# Fitting an antibody Fv to a RelE/ParE family toxin

The site on this bacterial type II toxin-antitoxin system RelE/ParE family toxin poses a mixed chemical problem. Hydrophobic side chains on helices and strands lie among acidic and basic ones, so a binder must cover nonpolar surface without burying a charge that has no partner.

Target sequence: MQFIETELFTEDVKKLLDDDEYHKLQVFMAQHPDCGDVIQETGGLRKMRWGARGKGKRSGVRIIYFHRSQRYEIRLLLIYQKGIKDDLTLQEKAVLRMLNERW

Starting Fv: VH: QVQLVQSGAEVKKPGSSVKVSCKASGYTFTKFAIEWVRQAPGQGLEWMGIIAPIRNIADYNQRFKGRVTITADESTSTAYMELSSLRSEDTAVYYCARTGEENDAPLALWGQGTLVTVSS VL: DIVMTQTPLSLSVTPGQPASISCRSSQSLLKSDGKNYLHWYLQKPGQSPQLLIYEASNRASGVPDRFSGSGSGTDFTLKISRVEAEDVGVYYCMQNFELPSTFGQGTKLEIK

Co-folded model of the target and the binder:
Amino acid sequence: MQFIETELFTEDVKKLLDDDEYHKLQVFMAQHPDCGDVIQETGGLRKMRWGARGKGKRSGVRIIYFHRSQRYEIRLLLIYQKGIKDDLTLQEKAVLRMLNERW
Amino acid sequence: QVQLVQSGAEVKKPGSSVKVSCKASGYTFTKFAIEWVRQAPGQGLEWMGIIAPIRNIADYNQRFKGRVTITADESTSTAYMELSSLRSEDTAVYYCARTGEENDAPLALWGQGTLVTVSS
Amino acid sequence: DIVMTQTPLSLSVTPGQPASISCRSSQSLLKSDGKNYLHWYLQKPGQSPQLLIYEASNRASGVPDRFSGSGSGTDFTLKISRVEAEDVGVYYCMQNFELPSTFGQGTKLEIK
């Protein structure tokens, strides 16, 4: 399984997860690439939760990603702390779709 | 209480750039996207682009072909729209607008508008 | 881009009489969630636009009940049951079904 990060994801994962926790996340995603819920109207993006022992005490993170099953690739688009955003609006879904399509 | 306050009117020469600010107050800035719409004198409304608060990810109307850049500064709760390589047809009122709180209605709350005049 | 077409482009209405504005889209604005991504705005003279109707038929907060929206798919209508002087301005339909969002040309409503 190949992981490909956006610049935004690369920057944020360093702030939110230590190296050991990020490695565990990658191993889990390689084993369960479709574990995240499909986000409607995004062209197949998925959202997953990860109960990380990061800097926050109640630290869960959300990962927005795209699984290219025929290419054995996972595109890691965004990672952010739980509580920053609950649900995505249609406009936000459209922006995320375009972020992935401009890859 | 909830409001978007834009920077003042500007007069620019062709070929220069303009950066219009949109300061948000009365709500959590990162919860709502900011969109930009312009209106040339006597004309209709034209959507320019959007910035999503999740990581300030922006998308643009391709009619501007990379002349528009939309950014945001969370620390000041301010969004910015920059339009480069200005032409006389860019003379317009520029608005920022936000989505609704209890629904996904786009452009539910509007700034007061910023007149940008491009003349030689 | 989705093309939005408004008719008529101009209306002159006697106070107290009804008005109706049509908006047609070049493709369906109905998504799989059952919602129509079509919205109506009023721009009064000298003011910023204001939201009237969202998702085809829902009145925004503070909008009088004489305004109603209807339609689905590609054909939408804004109705004013009894036009008042404060209703003067330009009415726009707008879609956010896909990016870029696009507006109709506007319908200017005047009192005669």
């Amino acid at each position: 399984m190949q992981f490909i990060e956006t610049e935004l994801f690369t920057e944020d994962v360093k702030k939110l997860l230590d190296d050991d926790e990020y490695h565990k996340l990658q191993v889990f995603m390689a084993q369960h690439p479709d574990c995240g819920d499909v986000i409607q109207e995004t062209g197949g993006l998925r959202k997953m939760r990860w109960g990380a022992r990061g800097k926050g005490k109640r630290s869960g993170v959300r990962i927005i990603y795209f699984h290219r099953s025929q290419r054995y690739e996972i595109r890691l688009l965004l990672i952010y702390q739980k509580g920053i955003k609950d649900d995505l609006t249609l406009q936000e879904k459209a922006v995320l779709r375009m972020l992935n399509e401009r890859w | 209480q909830v409001q978007l306050v834009q920077s003042g009117a500007e007069v620019k020469k062709p070929g220069s750039s303009v950066k219009v600010s949109c300061k948000a107050s009365g709500y959590t800035f990162t919860k709502f996207a900011i969109e930009w719409v312009r209106q040339a004198p006597g004309q209709g409304l034209e959507w320019m682009g959007i910035i999503a608060p999740i990581r300030n990810i922006a998308d643009y109307n391709q009619r501007f072909k990379g002349r528009v850049t939309i950014t945001a500064d969370e620390s000041t709760s301010t969004a910015y729209m920059e339009l480069s390589s200005l032409r006389s047809e860019d003379t317009a009122v520029y608005y920022c607008a936000r989505t609704g709180e209890e629904n996904d209605a786009p452009l539910a709350l509007w700034g007061q508008g910023t007149l940008v005049t491009v003349s030689s | 881009d989705i093309v939005m077409t408004q008719t008529p482009l101009s209306l002159s209405v006697t106070p107290g009489q009804p008005a109706s504005i049509s908006c047609r889209s070049s493709q369906s604005l109905l998504k799989s969630d059952g919602k129509n991504y079509l919205h109506w705005y009023l721009q009064k003279p000298g003011q910023s636009p204001q939201l009237l109707i969202y998702e085809a038929s829902n009145r925004a907060s503070g909008v009088p009940d004489r305004f109603s929206g209807s339609g689905s798919g590609t054909d939408f209508t804004l109705k004013i049951s009894r036009v008042e002087a404060e209703d003067v301005g330009v009415y726009y339909c707008m879609q956010n079904f896909e990016l870029p969002s696009t507006f109709g040309q506007g319908t200017k409503l005047e009192i005669k």

All structures and binding outcomes here are computed predictions, not measurements. Numbering is sequential along each chain rather than by an antibody scheme. Binder residues are labelled heavy or light, and all others belong to the target. Each variant is built from and compared with the incumbent, the best design so far.

## 1. Heavy R55F

Heavy R55F, in CDR-H2, is computed to be about neutral, so the start remains the incumbent. Arginine lies against L8, D12 and L78 and forms salt bridges with E11 and D12. Phenylalanine instead meets L78, Y80 and L88, while heavy I54 loses Y80. The new nonpolar packing may roughly repay these losses.

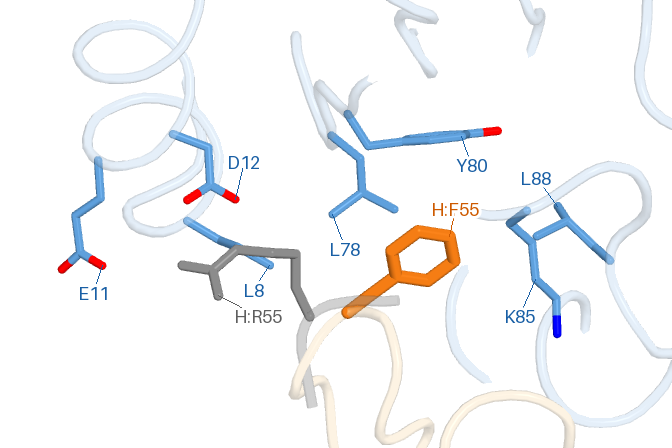
Heavy R55F, with the old side chain gray, the new one orange, and target residues including E11, D12, L78 and Y80 blue. Here and below, any dashes link polar atoms that lie close in one sampled model; a bond that most other predictions lack is treated as absent in the text.

## 2. Light Y37D

In CDR-L1, light Y37D is computed to be unfavorable. Tyrosine rests against L90, whereas the aspartate variant cannot be placed reliably. A short, charged side chain is probably a poor partner for leucine.

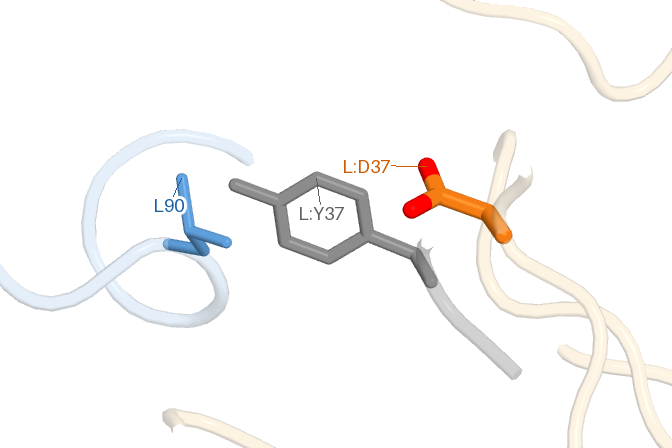
Light Y37D beside target L90.

## 3. Light K31Y

Light K31Y is computed to be strongly unfavorable. This CDR-L1 lysine contacts L90 and forms a salt bridge with E41. Tyrosine cannot supply that charge, which may explain the loss, though its own pose is uncertain.

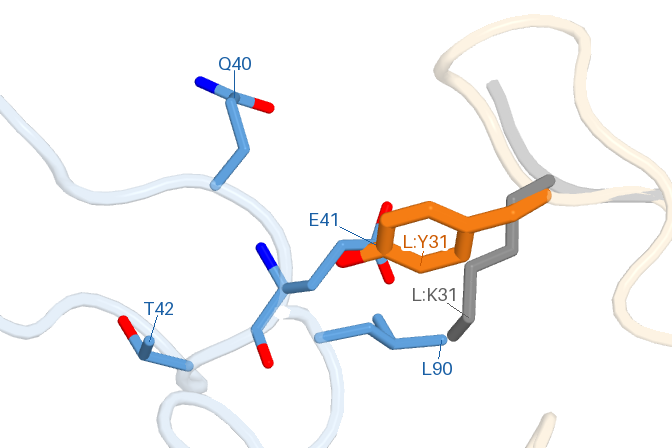
Light K31Y laid onto the incumbent's pose, near target E41 and L90.

## 4. Heavy R55L

The mutation heavy R55L is computed to be unfavorable, and no dependable pose emerges. Leucine forfeits the salt bridges to E11 and D12, perhaps without the compensation that a broad aromatic ring can offer.

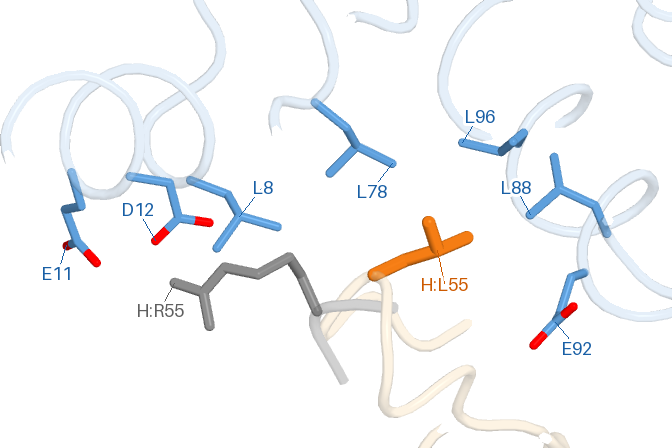
Heavy R55L with target L8, E11, D12 and L78.

## 5. Heavy I50H

Heavy I50H, in CDR-H2, is computed to be highly unfavorable. Isoleucine sits against the helical residues Q91 and V95. The variant's placement is unresolved, but a flat, polar histidine plausibly fits this spot less well than an aliphatic side chain.

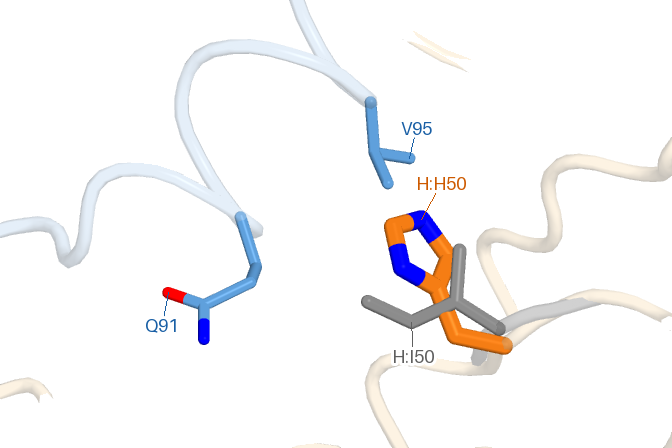
Heavy I50H overlaid on the incumbent's pose, with target Q91 and V95.

## 6. Light L99V

Light L99V is computed to be unfavorable by a wide margin. From CDR-L3, leucine reaches A94 on the same helix. Valine is shorter and branches nearer the backbone, so it may fall short, although there is no trustworthy pose to confirm this.

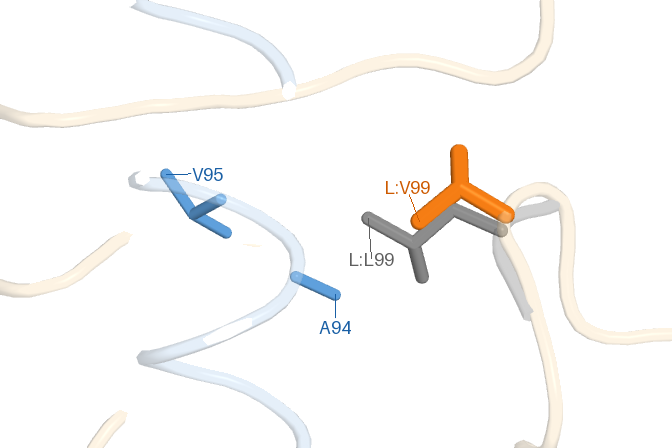
Light L99V placed on the incumbent's pose, beside target A94 and V95.

## 7. Heavy K31D

In CDR-H1, heavy K31D is computed to be strongly unfavorable. The lysine's backbone hydrogen-bonds to K85, and the variant has no reliable placement. Aspartate could make the same backbone bond, so that contact does not explain the result. A negative charge near D86 is one possible cause.

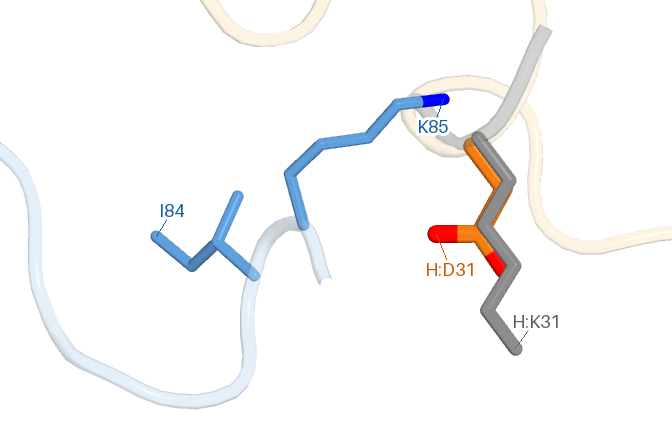
Heavy K31D superposed on the incumbent's pose, near target I84 and K85.

## 8. Heavy A52L

Heavy A52L is computed to be favorable, and this variant becomes the incumbent. At this CDR-H2 position, alanine touches only V95, while leucine spans E92, V95 and L96. Fuller coverage of the helix apparently outweighs the packing lost between heavy I54 and K85 and between heavy D104 and T89.

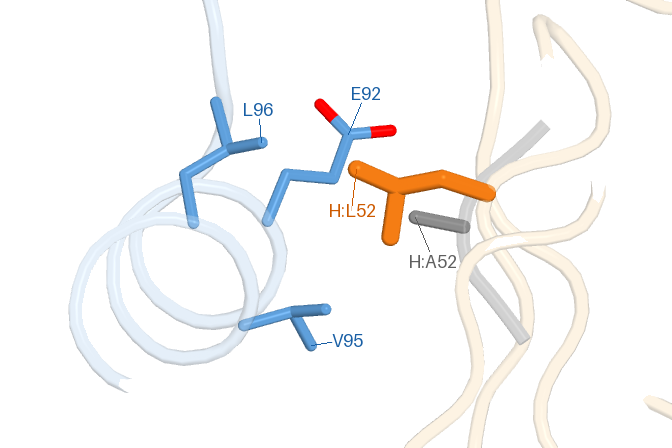
Heavy A52L with target E92, V95 and L96.

## 9. Heavy L52Y

At the same position, heavy L52Y is computed to be very unfavorable. Leucine's fit against E92, V95 and L96 gives way to an uncertain pose. Tyrosine may be too long and rigid to sit comfortably against the helix.

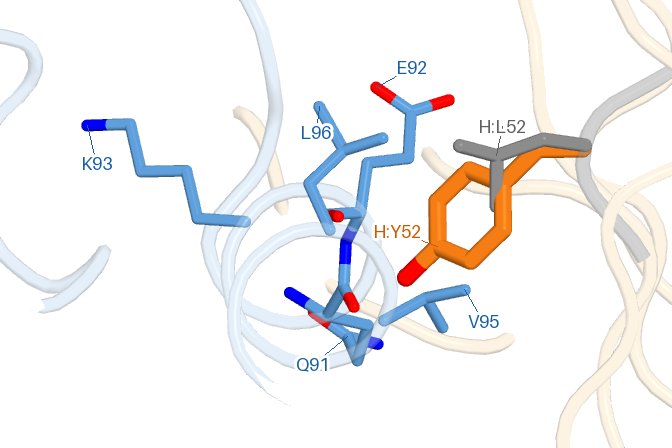
Heavy L52Y laid onto the incumbent's pose, with target E92, V95 and L96.

## 10. Heavy E35Q and heavy T99L

Together, heavy E35Q and heavy T99L are computed to be strongly unfavorable. In the incumbent, the CDR-H1 glutamate hydrogen-bonds to Q91 and the CDR-H3 threonine contacts T89. A weaker hydrogen bond or added bulk could be responsible, but the pose is unclear and neither mutation is tested alone.

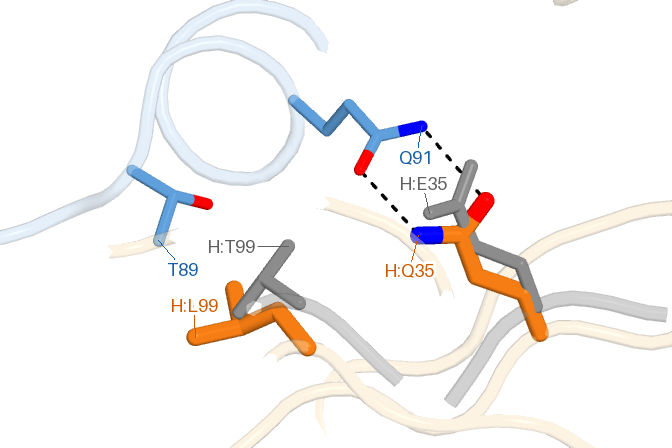
Heavy E35Q and heavy T99L with target T89 and Q91.

## 11. Heavy F32K and light F97L

The pairing of heavy F32K with light F97L is computed to be favorable, and both are carried forward. In CDR-H1, a phenylalanine that only grazes K85 and E92 becomes a lysine that forms a salt bridge with D86. Light position 97, in CDR-L3, just brushes L90 before and after.

Elsewhere, light K31 gains packing against E41. Q91 loses heavy I50 but gains contact with light L99 and a hydrogen bond from the light N96 backbone. The new salt bridge is an appealing explanation, but the two mutations' contributions cannot be separated.

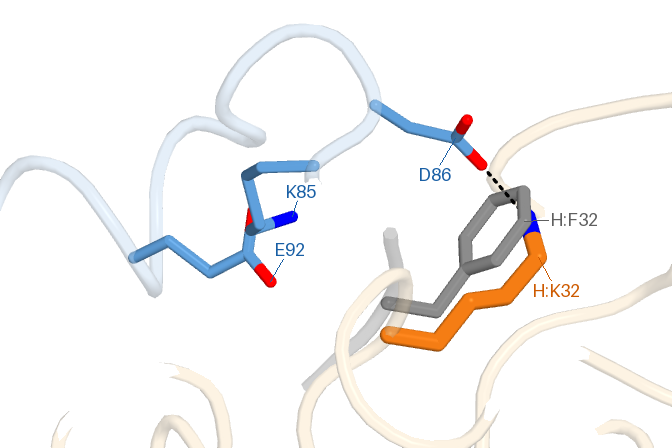
Heavy F32K with target K85, D86 and E92.

## 12. Heavy L52M and light Y37L

Heavy L52M with light Y37L is computed to be roughly neutral, and the incumbent stands. Methionine keeps the contacts with E92, V95 and L96, consistent with a preference for a medium-sized, nonaromatic side chain. Light L37 only skims L90, and light K31 loses its packing against E41. Small opposing effects could be cancelling.

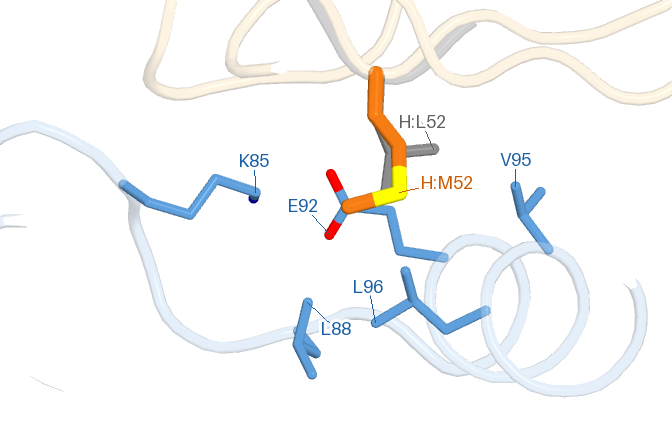
Heavy L52M near target E92, V95 and L96.

## 13. Heavy K31A

Heavy K31A is computed to make little difference and is not kept. Alanine gives up lysine's packing against K85 and D86, but retains the backbone hydrogen bond to K85 and forms a main-chain one with D86. This position seems to work mainly through its backbone, suggesting that aspartate introduced a liability of its own.

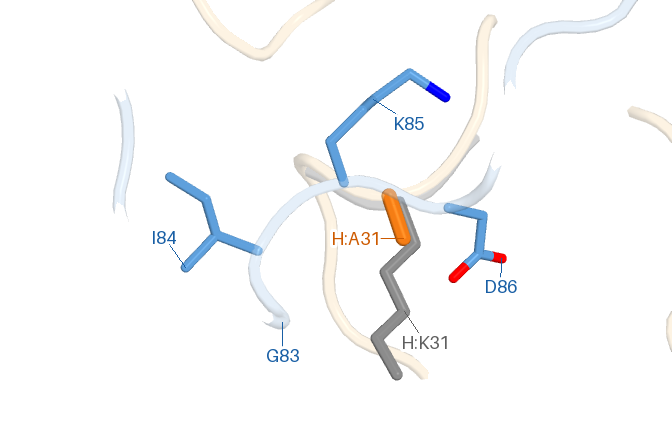
Heavy K31A alongside target G83, I84, K85 and D86.

## 14. Heavy A58N

In CDR-H2, heavy A58N is computed to be essentially neutral, leaving the incumbent in place. Alanine has only glancing contact with V95 and M98, as asparagine does with V95 and R102. Heavy D59 loses its packing against M98 with little net effect. Heavy position 58 appears peripheral.

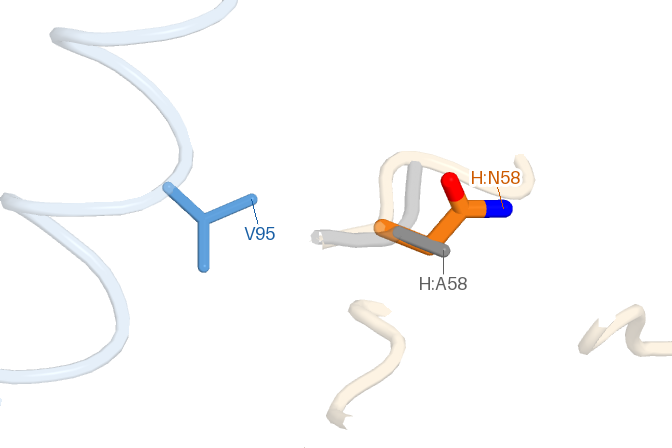
Heavy A58N near target V95.

## 15. Light Y37F

Light Y37F is computed to be on a par with the incumbent and is not adopted. Phenylalanine lies against L90 just as tyrosine does. Given the aspartate and leucine variants, nonpolar surface probably matters here more than the hydroxyl.

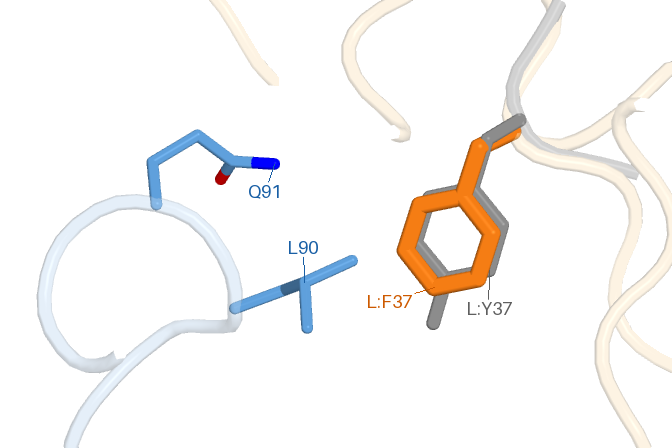
Light Y37F with target L90 and Q91.

## 16. Heavy T30V and heavy I54E

Combining heavy T30V and heavy I54E is computed to be highly unfavorable. The CDR-H1 threonine hydrogen-bonds to the I84 backbone, whereas valine lacks a hydroxyl and holds no consistent contact. In CDR-H2, isoleucine's packing against Y80, I84 and K85 is replaced by a negative charge close to E92.

The pose shifts. Heavy K31 loses its bond to K85 and its packing against D86, and heavy K32 loses its salt bridge. Heavy I50 and heavy L52 pick up Q91, and heavy Q62 meets R102, evidently without making up the difference. Either mutation could drive the decline.

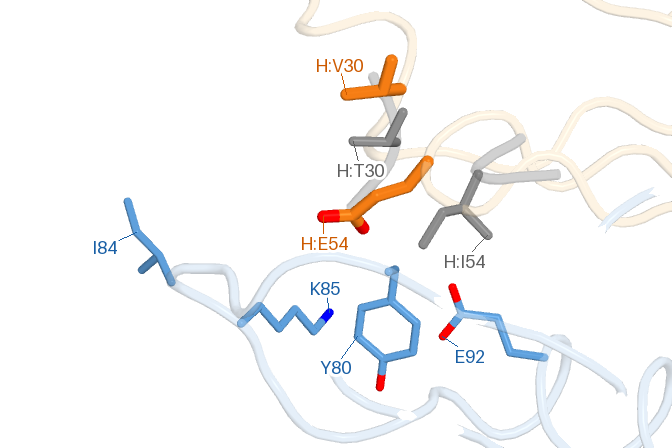
Heavy T30V and heavy I54E with target Y80, I84, K85 and E92.

## 17. Heavy R55F

On the current incumbent, heavy R55F is computed to be strongly favorable and is kept. Arginine's packing against L8, D12 and L78 and its D12 salt bridge give way to a ring against L78 and Y80. Meanwhile, heavy L52 loses L96, and heavy I57 loses target L78 and L99.

The same mutation is neutral in variant 1, so background matters. Here arginine has no E11 salt bridge to surrender, which may make the exchange cheaper, but the contacts do not explain the size of the gain.

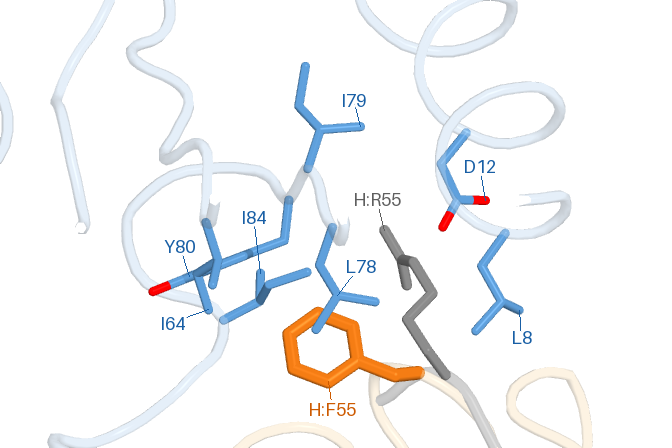
Heavy R55F with target L8, D12, L78 and Y80.

## 18. Heavy L52Y and light Y37F

Heavy L52Y plus light Y37F is computed to be very unfavorable. Light F37 still meets L90, and heavy Y52 adds Q91 to leucine's contacts with E92 and V95. CDR-H1 contacts change as well: heavy T28 gains I84, and heavy K31 gains G83 and K85 but loses its main-chain bond with D86. Heavy A33 loses both its backbone hydrogen bond and its packing with E92.

The earlier single mutations point to heavy L52Y as the likelier cause, perhaps because its bulk disturbs these hydrogen bonds.

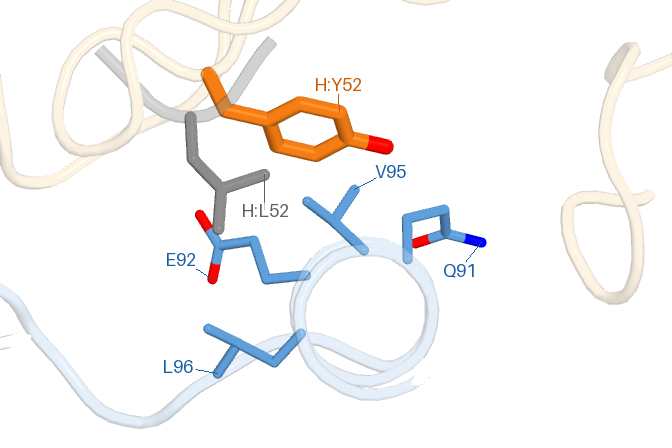
Heavy L52Y with target Q91, E92, V95 and L96.

## The best design

Variant 17 is the best overall and is computed to be far more favorable than the start. It carries heavy F32K, heavy A52L, heavy R55F and light F97L, and its interface is predicted with confidence.

Final Fv: VH: QVQLVQSGAEVKKPGSSVKVSCKASGYTFTKKAIEWVRQAPGQGLEWMGIILPIFNIADYNQRFKGRVTITADESTSTAYMELSSLRSEDTAVYYCARTGEENDAPLALWGQGTLVTVSS VL: DIVMTQTPLSLSVTPGQPASISCRSSQSLLKSDGKNYLHWYLQKPGQSPQLLIYEASNRASGVPDRFSGSGSGTDFTLKISRVEAEDVGVYYCMQNLELPSTFGQGTKLEIK

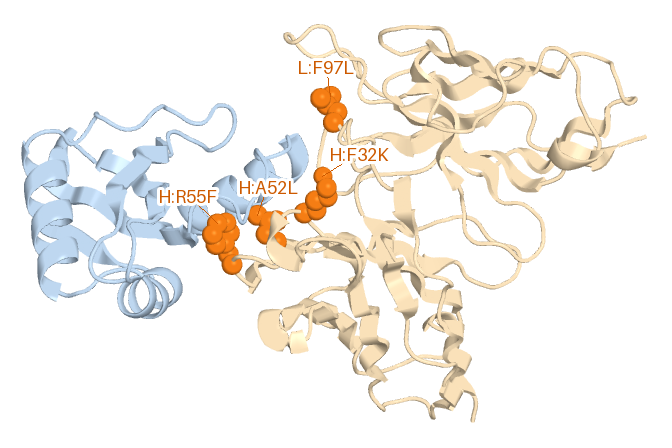
The final complex, with the target pale blue, the binder pale orange, and side chains that differ from the start as orange spheres.

## What this target wants

Along the helix from L90 to V95, the predictions favor nonpolar side chains of well-matched size: isoleucine at heavy 50, leucine or possibly methionine at heavy 52, leucine at light 99, and tyrosine or phenylalanine at light 37. Against the strand residues L78 and Y80, they favor phenylalanine at heavy 55 once the other retained mutations are present.

At the target's loops, the favored design pairs lysines with acids, light K31 with E41 and heavy K32 with D86, although the latter is tested only alongside light F97L. Hydrogen bonds from heavy T30 and from the backbones of heavy 31, heavy 33 and light 96 round out the modelled interface.

The predictions disfavor aspartate at heavy 31 or light 37, tyrosine at heavy 52 or light 31, histidine at heavy 50 and valine at light 99. They also weigh against heavy E35Q with heavy T99L, and heavy T30V with heavy I54E. Overall, they favor fuller nonpolar packing as long as the surrounding hydrogen bonds survive.